Designing a minibinder for a Nonomuraea anti-sigma factor antagonist

How does a small helical protein cover a surface that is part oily and part charged? This site on an anti-sigma factor antagonist from Nonomuraea mixes leucines and isoleucines with arginines, serines and exposed backbone, and any polar group that loses its water needs a new partner. The binding effects described here, like the structures behind them, are computed rather than measured.

Target sequence: MNDSALIVGVSEEHGVLVVRLAGDLSWDNMTRWRSWLDTHLATDAKMPVLIDLSALAFLDSSGLASLITAHQRLQRAGVAMAFLHPGAPVTRWLRITGLEAHLPIFDTMDAAIPAVSSPPPPAWPRP

Starting binder, 76 residues: RRRRRPAHYLFDDPEFQELLEEARRFLRRAIRRLERGEATEETIRAYARAQLLLAVAEEDPSAFVELYDYFEEQAQ

Co-folded model of the target and the binder:
């Protein structure tokens, strides 16, 4: 299997962890990608996460499922996650399924950073 | 009245298994329609949604149930 099909870049910008995906996110690389997520996006993470999809050329149902489950797991842990600048193949998937309104998607970094940087105050105490 | 509970479904949960079987039926029905040449927007959406549901189910039963409920509400 060609590991060059998915490239993952990481940076920190304005207190947000920016994860840039390039190439393909598909069933062919799910083992590596899920391992990466488990290692870098643990549920006790504190920093908001932004997934930059602008260089992603292909996304199948497995790839999309991995992003949805990551978002829901972080949301349950009180950590904001959003998606940036999906290209046409990715936006077609989102439109066909009707997920555009369900996932926090932004067209620009300038819109995305403020949106994930202002989490609501945590509820205290937990029952 | 319960406002919210932790989303916690195990893979052998009967409710999860029931909804998973429904998603499989949705996929089979969509495939059958596509094989007959019925590539309508509704059929393509049902196919895409069913594929996604089954992929999510492999990862996280709770996430699957949440997504299933979301799609059901949109179909109302």
């Amino acid at each position: 299997m060609n590991d060059s099909a998915l490239i993952v870049g990481v940076s920190e910008e304005h207190g947000v962890l920016v994860v840039r995906l390039a190439g393909d996110l598909s069933w062919d690389n799910m083992t590596r990608w899920r391992s990466w997520l488990d290692t870098h996006l643990a549920t006790d993470a504190k920093m908001p996460v932004l997934i930059d999809l602008s260089a992603l050329a292909f996304l199948d149902s497995s790839g999309l499922a991995s992003l949805i489950t990551a978002h829901q797991r972080l949301q349950r842990a009180g950590v904001a996650m959003a998606f940036l600048h999906p290209g046409a193949p990715v936006t077609r998937w989102l439109r066909i399924t009707g997920l555009e309104a369900h996932l926090p998607i932004f067209d620009t970094m300038d819109a995305a950073i403020p949106a994930v940087s202002s989490p609501p105050p945590p509820a205290w105490p937990r029952p | 009245r319960r406002r919210r509970r932790p989303a916690h479904y195990l893979f052998d949960d009967p409710e999860f298994q029931e909804l998973l079987e429904e998603a499989r039926r949705f996929l089979r029905r969509a495939i059958r329609r596509l094989e007959r040449g019925e590539a309508t927007e509704e059929t393509i959406r049902a196919y895409a949604r069913a594929q996604l549901l089954l992929a999510v189910a492999e990862e996280d039963p709770s996430a699957f149930v949440e997504l299933y409920d979301y799609f059901e509400e949109q179909a109302q």

The binder meets the target mainly through its second and third helices. Each step makes one or more replacements in the baseline, the best design so far. Replaced residues always belong to the binder, and the residues they touch belong to the target.

1. Q: What happens with glycine in place of Leu52, which packs from helix 2 against the target's Leu64, Ala65 and Ile68? A: Predicted binding is far weaker, and no reliable pose emerges. Glycine probably empties a hydrophobic contact and loosens the helix.

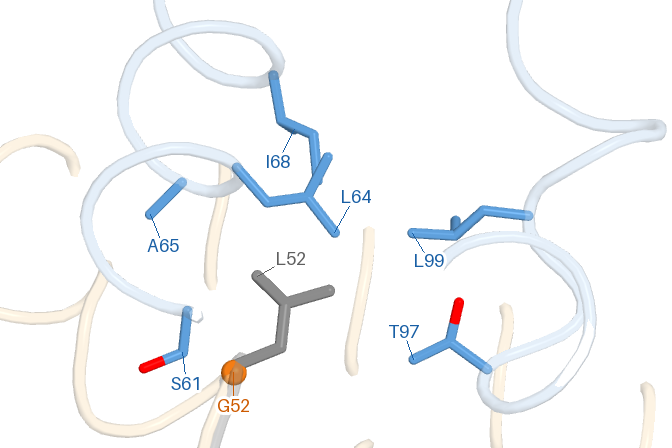
Glycine (orange) in place of Leu52 (gray), with the variant laid onto the earlier pose near target Leu64, Ala65 and Ile68 (blue). Here and below, any dashes link polar atoms that lie close in one sampled model; only those that persist from model to model count as bonds in the text.

2. Q: Arg49, on helix 2, rests against target Thr97 and hydrogen-bonds to its backbone. What does phenylalanine do in its place? A: Predicted affinity falls sharply, leaving the binder's placement uncertain. A phenyl ring cannot supply that hydrogen bond, a likely cause.

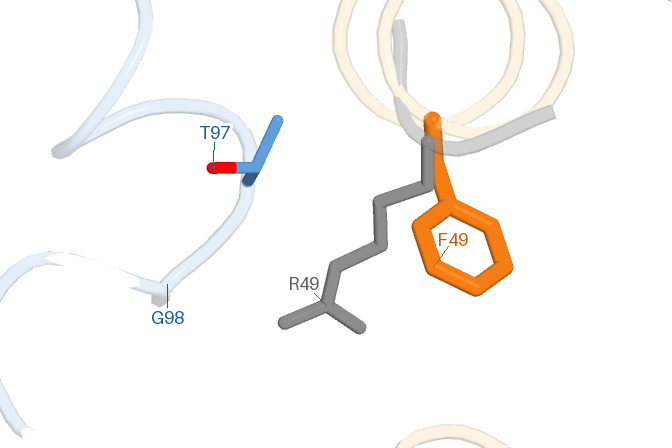
Phenylalanine in place of Arg49, beside target Thr97 and Gly98.

3. Q: How about phenylalanine in place of Leu52, against target Leu64, Ala65 and Ile68? A: The modelled interaction gets much weaker, with no dependable pose. Both residues are hydrophobic, so size and shape seem to matter here.

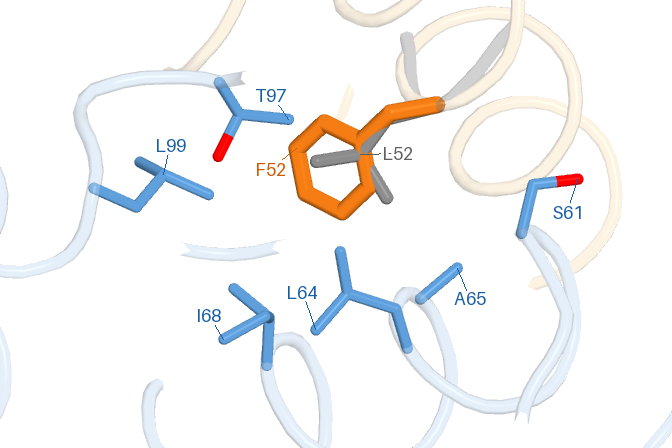
Phenylalanine in place of Leu52, near target Leu64, Ala65 and Ile68.

4. Q: What follows from tyrosine in place of Arg49, the partner of target Thr97? A: Predicted binding is far weaker, and the complex is poorly defined. Tyrosine can donate a hydrogen bond, but its rigid ring probably cannot mimic arginine's flexible, charged side chain.

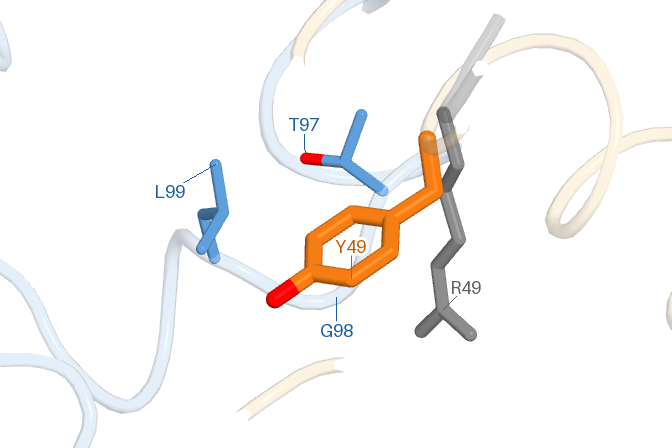
Tyrosine in place of Arg49, with target Thr97, Gly98 and Leu99.

5. Q: The binder's Ser62, on helix 3, has no lasting target contact. What does threonine do in its place? A: Predicted affinity rises, and Thr62 joins the baseline. It packs against target Arg76. Binder Asp60 now leans on Arg73 and the Ala63 backbone bonds to Gln72, while Glu59 loses its bond to Thr69 and Phe71 leaves Thr97. The added methyl group may help seat this region against the target's arginines.

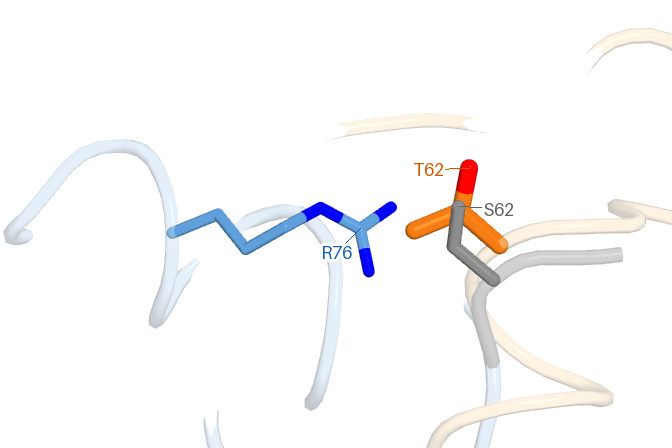
Threonine in place of binder Ser62, beside target Arg76.

6. Q: With Thr62 present, what comes of phenylalanine in place of Arg49, which bonds to the target's Thr97 backbone? A: Predicted binding is again far weaker, without a trustworthy pose. Thr62 apparently cannot offset the missing arginine.

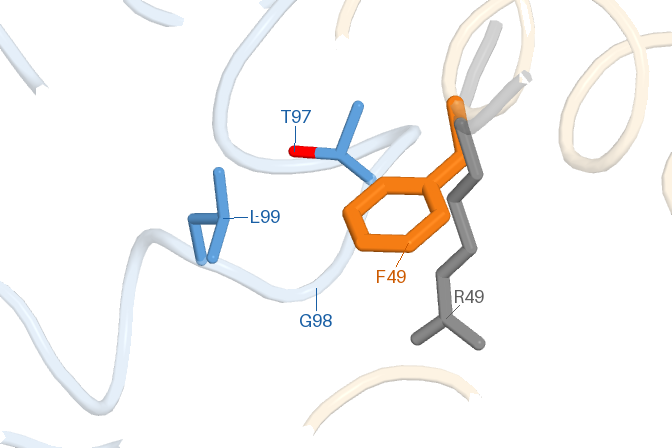
Phenylalanine in place of Arg49, near target Thr97, Gly98 and Leu99.

7. Q: Tyr70, on helix 3, touches target Leu99, His102, Trp124 and Pro125. What if histidine takes its place? A: Predicted affinity is about the same, so the baseline stays. The smaller ring keeps His102 and Trp124, and binder Gln74 gains hydrogen bonds to His102 and the Gly98 backbone. Gains and losses plausibly cancel.

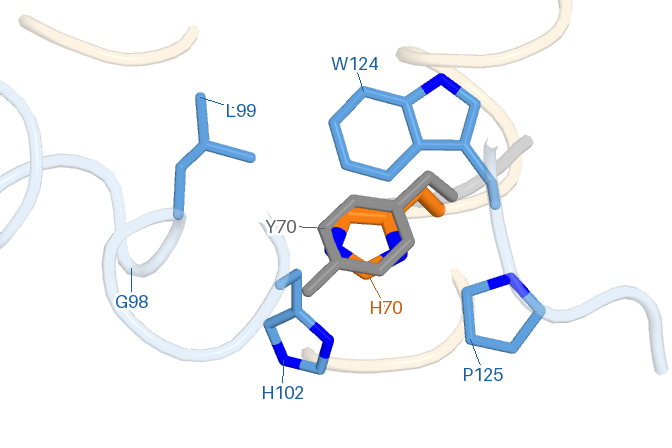
Histidine in place of Tyr70, among target Leu99, His102, Trp124 and Pro125.

8. Q: What is the effect of phenylalanine in place of Ala55, a helix 2 neighbor of target Ser61? A: The modelled interaction is essentially unchanged, and alanine stays. The ring touches target Ser61 and Ser62, small polar residues that probably offer it little hydrophobic surface.

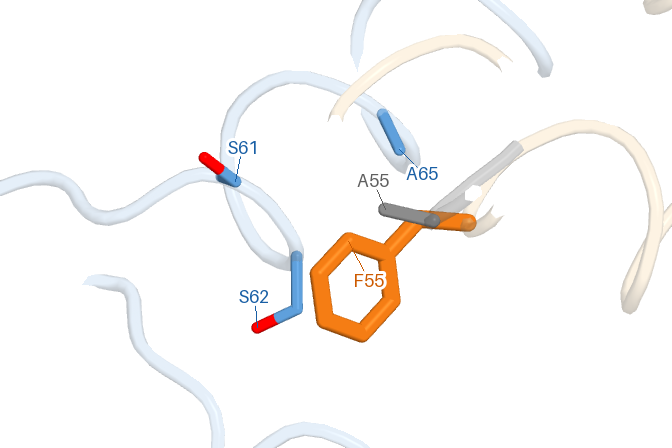
Phenylalanine in place of Ala55, near target Ser61, Ser62 and Ala65.

9. Q: Leu67, on helix 3, lies against target Trp124. How does glutamine fare in its place? A: Predicted affinity falls steeply, and no convincing pose remains. A polar amide is probably a poor substitute for leucine in these largely hydrophobic surroundings.

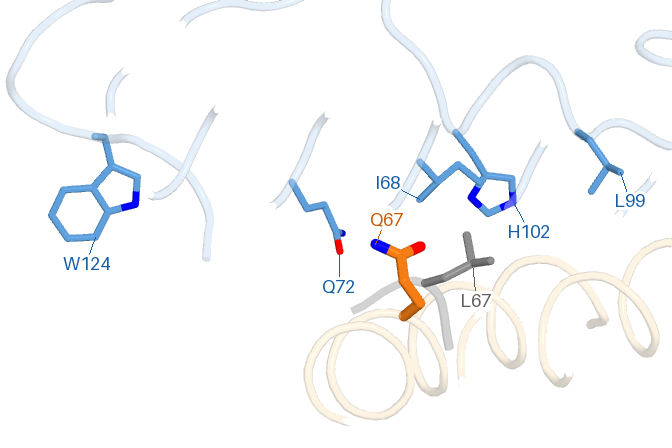
Glutamine in place of Leu67, near target Ile68, Leu99 and Trp124.

10. Q: Arg49 bonds to target Thr97, Ala63 meets Thr69 and Gln72, and Tyr70 covers the patch around His102. What happens with phenylalanine, valine and histidine in their respective places? A: Predicted binding is much weaker. Val63 packs against Thr69 and Gln72, and His70 against His102 and Trp124, but Phe49 only grazes Thr97. Steps 6 and 7 point to the loss of Arg49, though valine's share is unknown.

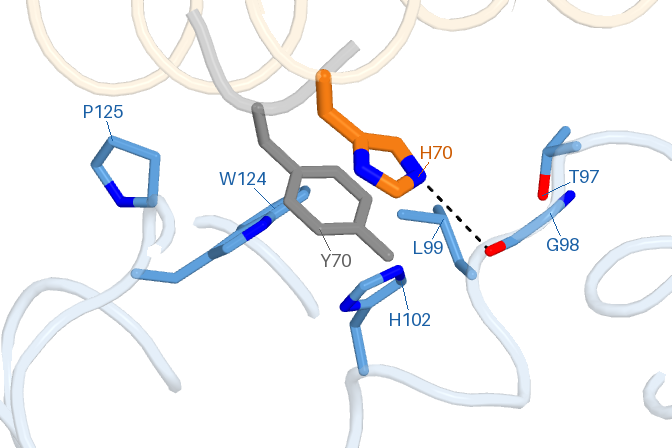
Histidine in place of Tyr70, with target Leu99, His102 and Trp124.

11. Q: What about glutamate in place of Arg4, a loop residue with no regular target partner? A: Predicted affinity holds about level, and the replacement is not kept. Glu4 finds no partner either, which may be why reversing the charge matters so little.

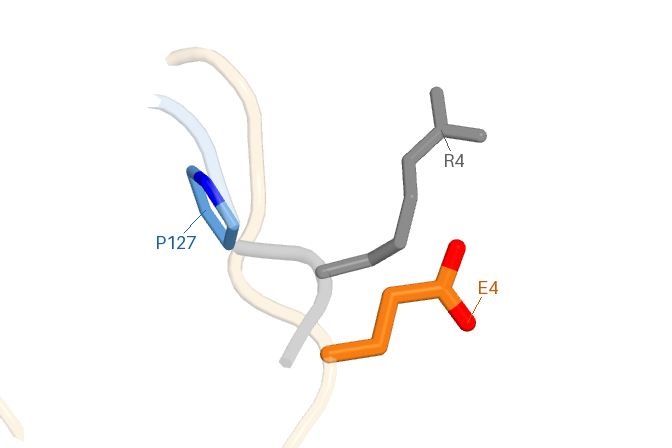
Glutamate in place of Arg4, with target Pro127.

12. Q: Glu73, on helix 3, just brushes target Pro125. What does arginine do in its place? A: The modelled interaction gets weaker. The binder's new Arg73 makes no sustained contact, and its Ala63 loses the backbone bond to Gln72. Extra positive charge may suit this arginine-rich site poorly, but the contacts do not settle the cause.

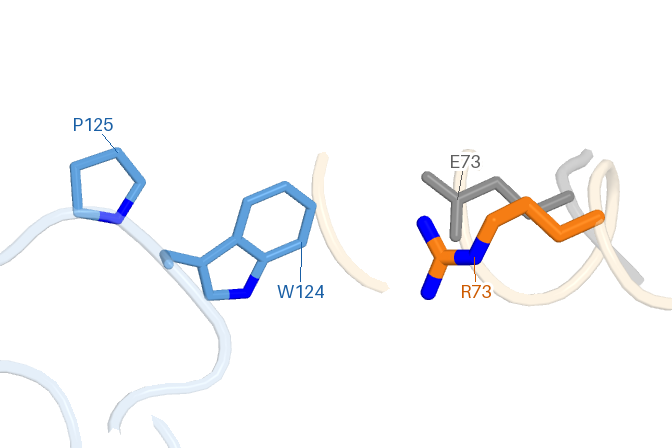
Arginine in place of Glu73, near target Trp124 and Pro125.

13. Q: What comes of tyrosine in place of Gln51, which lightly touches target Ser61 and Trp93 from helix 2? A: Predicted affinity falls a long way. Tyr51 packs against both, while binder Thr62 loses Arg76. The bulky ring may disturb the fit elsewhere.

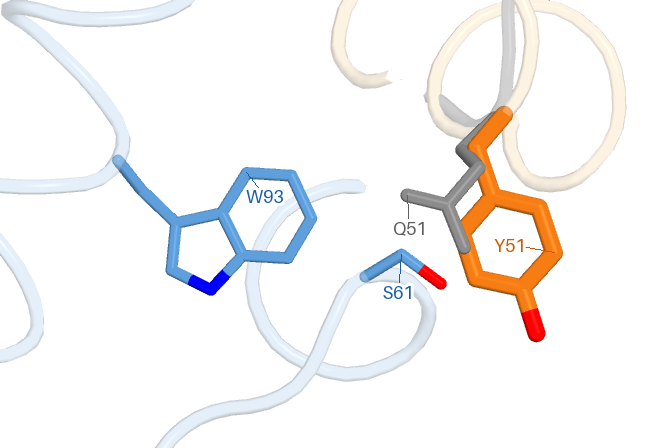
Tyrosine in place of Gln51, beside target Ser61 and Trp93.

14. Q: Pro6, in a loop, skims target Pro127. What if arginine takes its place? A: Predicted binding hardly changes, and the baseline stands. Arg6 has no persistent target contact, so it probably adds little to the interface.

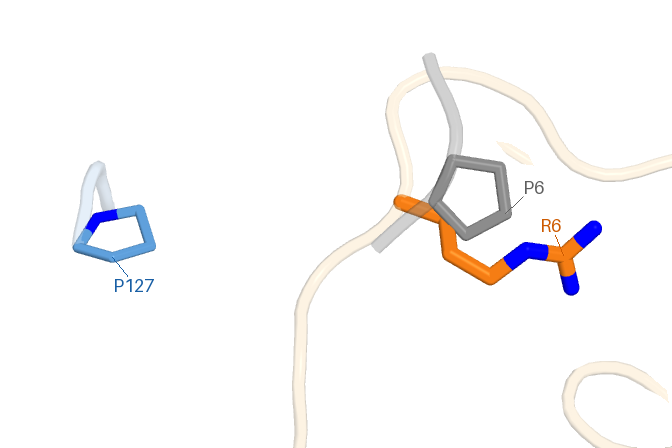
Arginine in place of Pro6, with target Pro127.

15. Q: On the Thr62 baseline, Leu52 touches target Leu64 and Ala65. How does phenylalanine fare in its place now? A: The modelled interaction gets far weaker. The ring also reaches Ile68 and Leu99, but binder Thr62 and Ala63 lose their contacts with Arg76, Thr69 and Gln72. It may act as a wedge, touching more locally while spoiling the wider fit.

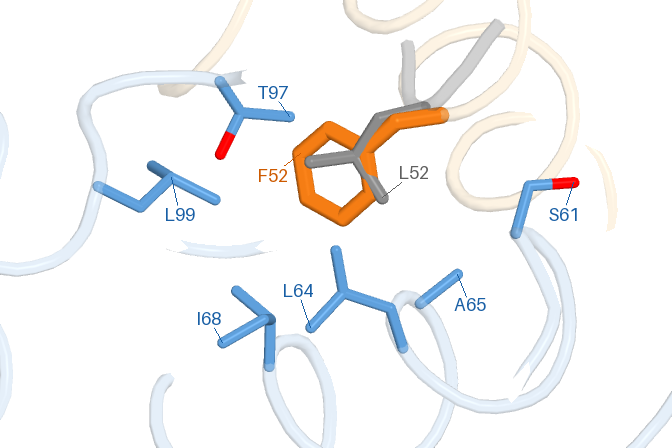
Phenylalanine in place of Leu52, among target Leu64, Ala65, Ile68 and Leu99.

16. Q: Gln51 grazes target Ser61 and Trp93, Glu59 on helix 2 forms a salt bridge with Arg34, and Tyr70 covers the His102 patch. What happens with glutamate in place of Gln51, methionine in place of Glu59 and histidine in place of Tyr70? A: Predicted binding is stronger, and all three enter the baseline. Glu51 packs against Ser61, and Met59 lies among target Met30, Arg34, Ser62, Ala65 and Ser66. His70 hydrogen-bonds to Trp124, and binder Gln74 to Gly98 and His102. Methionine's packing may outweigh the lost salt bridge, but the gain cannot be assigned to one replacement.

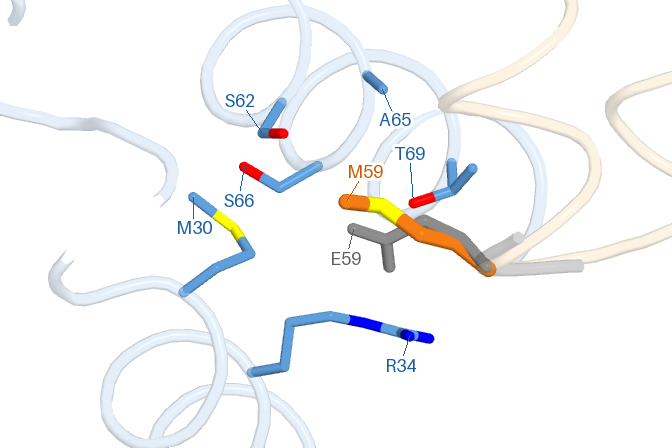
Methionine in place of Glu59, among target Met30, Arg34, Ser62, Ala65 and Ser66.

17. Q: Arg45 bonds to the backbone of target Arg95 and Ile96, Leu52 meets Leu64, Ala65 and Ile68, and Glu73 has no firm partner. What follows from glutamine, methionine and glutamine in their respective places? A: Predicted affinity falls sharply. The pose shifts, neither glutamine holds a contact, and Met52 extends to Ser61 and Trp93. Binder Leu67 and His70 lose their packing against Trp124. The missing backbone bonds, the altered shape at position 52, or both could be responsible.

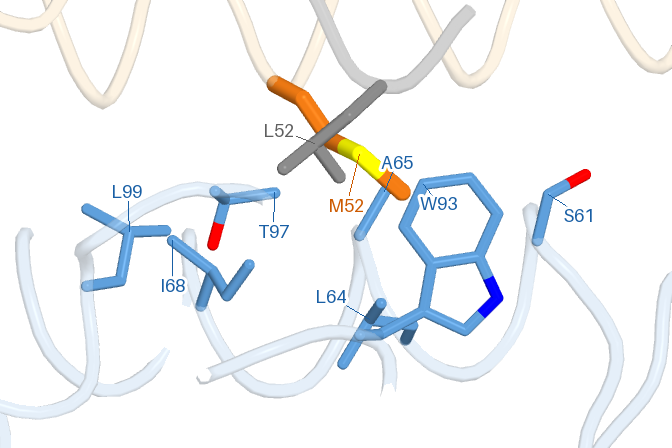
Methionine in place of Leu52, near target Ser61, Leu64, Ile68 and Trp93.

18. Q: What does lysine do in place of Pro6, which now has no stable target contact? A: Predicted affinity rises, and Lys6 is carried forward. It makes no lasting contact either, so the contacts do not explain the gain.

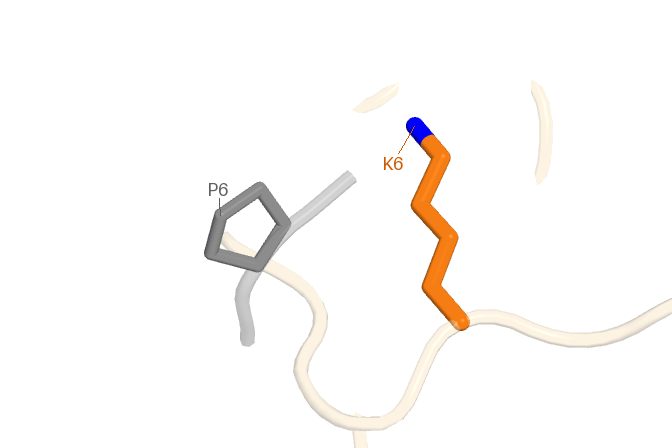
Lysine in place of Pro6, with the old binder laid onto the new pose and no target residue close enough to draw.

19. Q: Met59 sits by target Met30 and Arg34, Glu66 forms a salt bridge with Arg76, and Gln74 bonds to Gly98 and His102. What happens with glutamine, tryptophan and serine in their respective places? A: The modelled interaction gets weaker. Trp66 reaches Ile68, Gln72, His102 and Leu103, but the salt bridge is gone, Gln59 misses target Met30 and Ser62, and Ser74 holds no contact. Together, these losses probably outweigh the new packing.

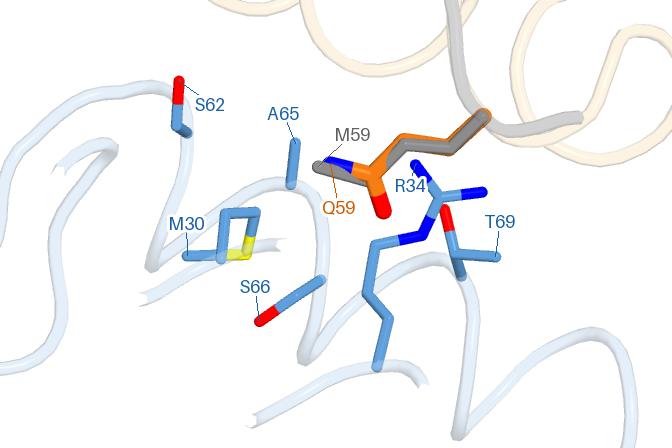
Glutamine in place of Met59, near target Met30, Arg34, Ala65 and Ser66.

The best design comes from step 18, with predicted binding far stronger than at the start and a confidently modelled interface. It carries Lys6, Glu51, Met59, Thr62 and His70.

Final sequence: RRRRRKAHYLFDDPEFQELLEEARRFLRRAIRRLERGEATEETIRAYARAELLLAVAEMDPTAFVELYDHFEEQAQ

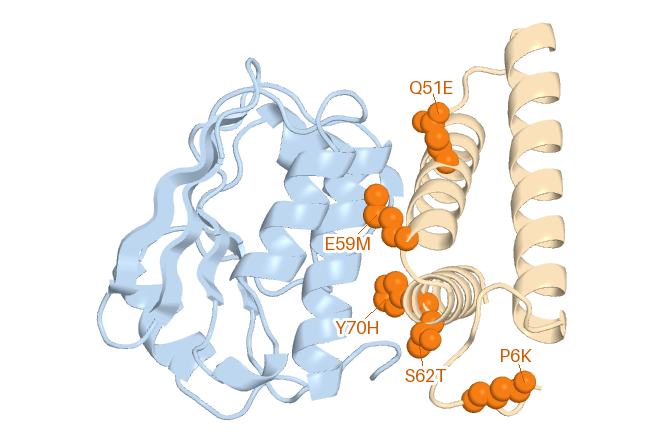
The final complex, with the target pale blue, the binder pale orange and side chains that differ from the start as orange spheres.

What does this target want from a binder? On helix 2, the predictions favor leucine at position 52, fitted against target Leu64, Ala65 and Ile68, and arginine at 49, bonded to the Thr97 backbone. Binder Arg45 makes similar backbone bonds and Met59 supplies flexible hydrophobic packing beside target Met30 and Arg34, although neither position is tested alone.

Further along, the favored design sets acidic Asp60 and Glu66 against the target's Arg73 and Arg76 region, with Thr62 packing alongside. Hydrophobic Leu67 and Phe71 cover target Leu99. A ring at position 70, either tyrosine or histidine, meets His102 and Trp124, while the Gln74 amide reaches Gly98 and His102.

The predictions disfavor aromatic rings at binder positions 49, 51 and 52, glycine at 52, glutamine at 67 and arginine at 73. A larger side chain that touches more of this target often brings no predicted gain, so judge each replacement by what happens across the whole interface.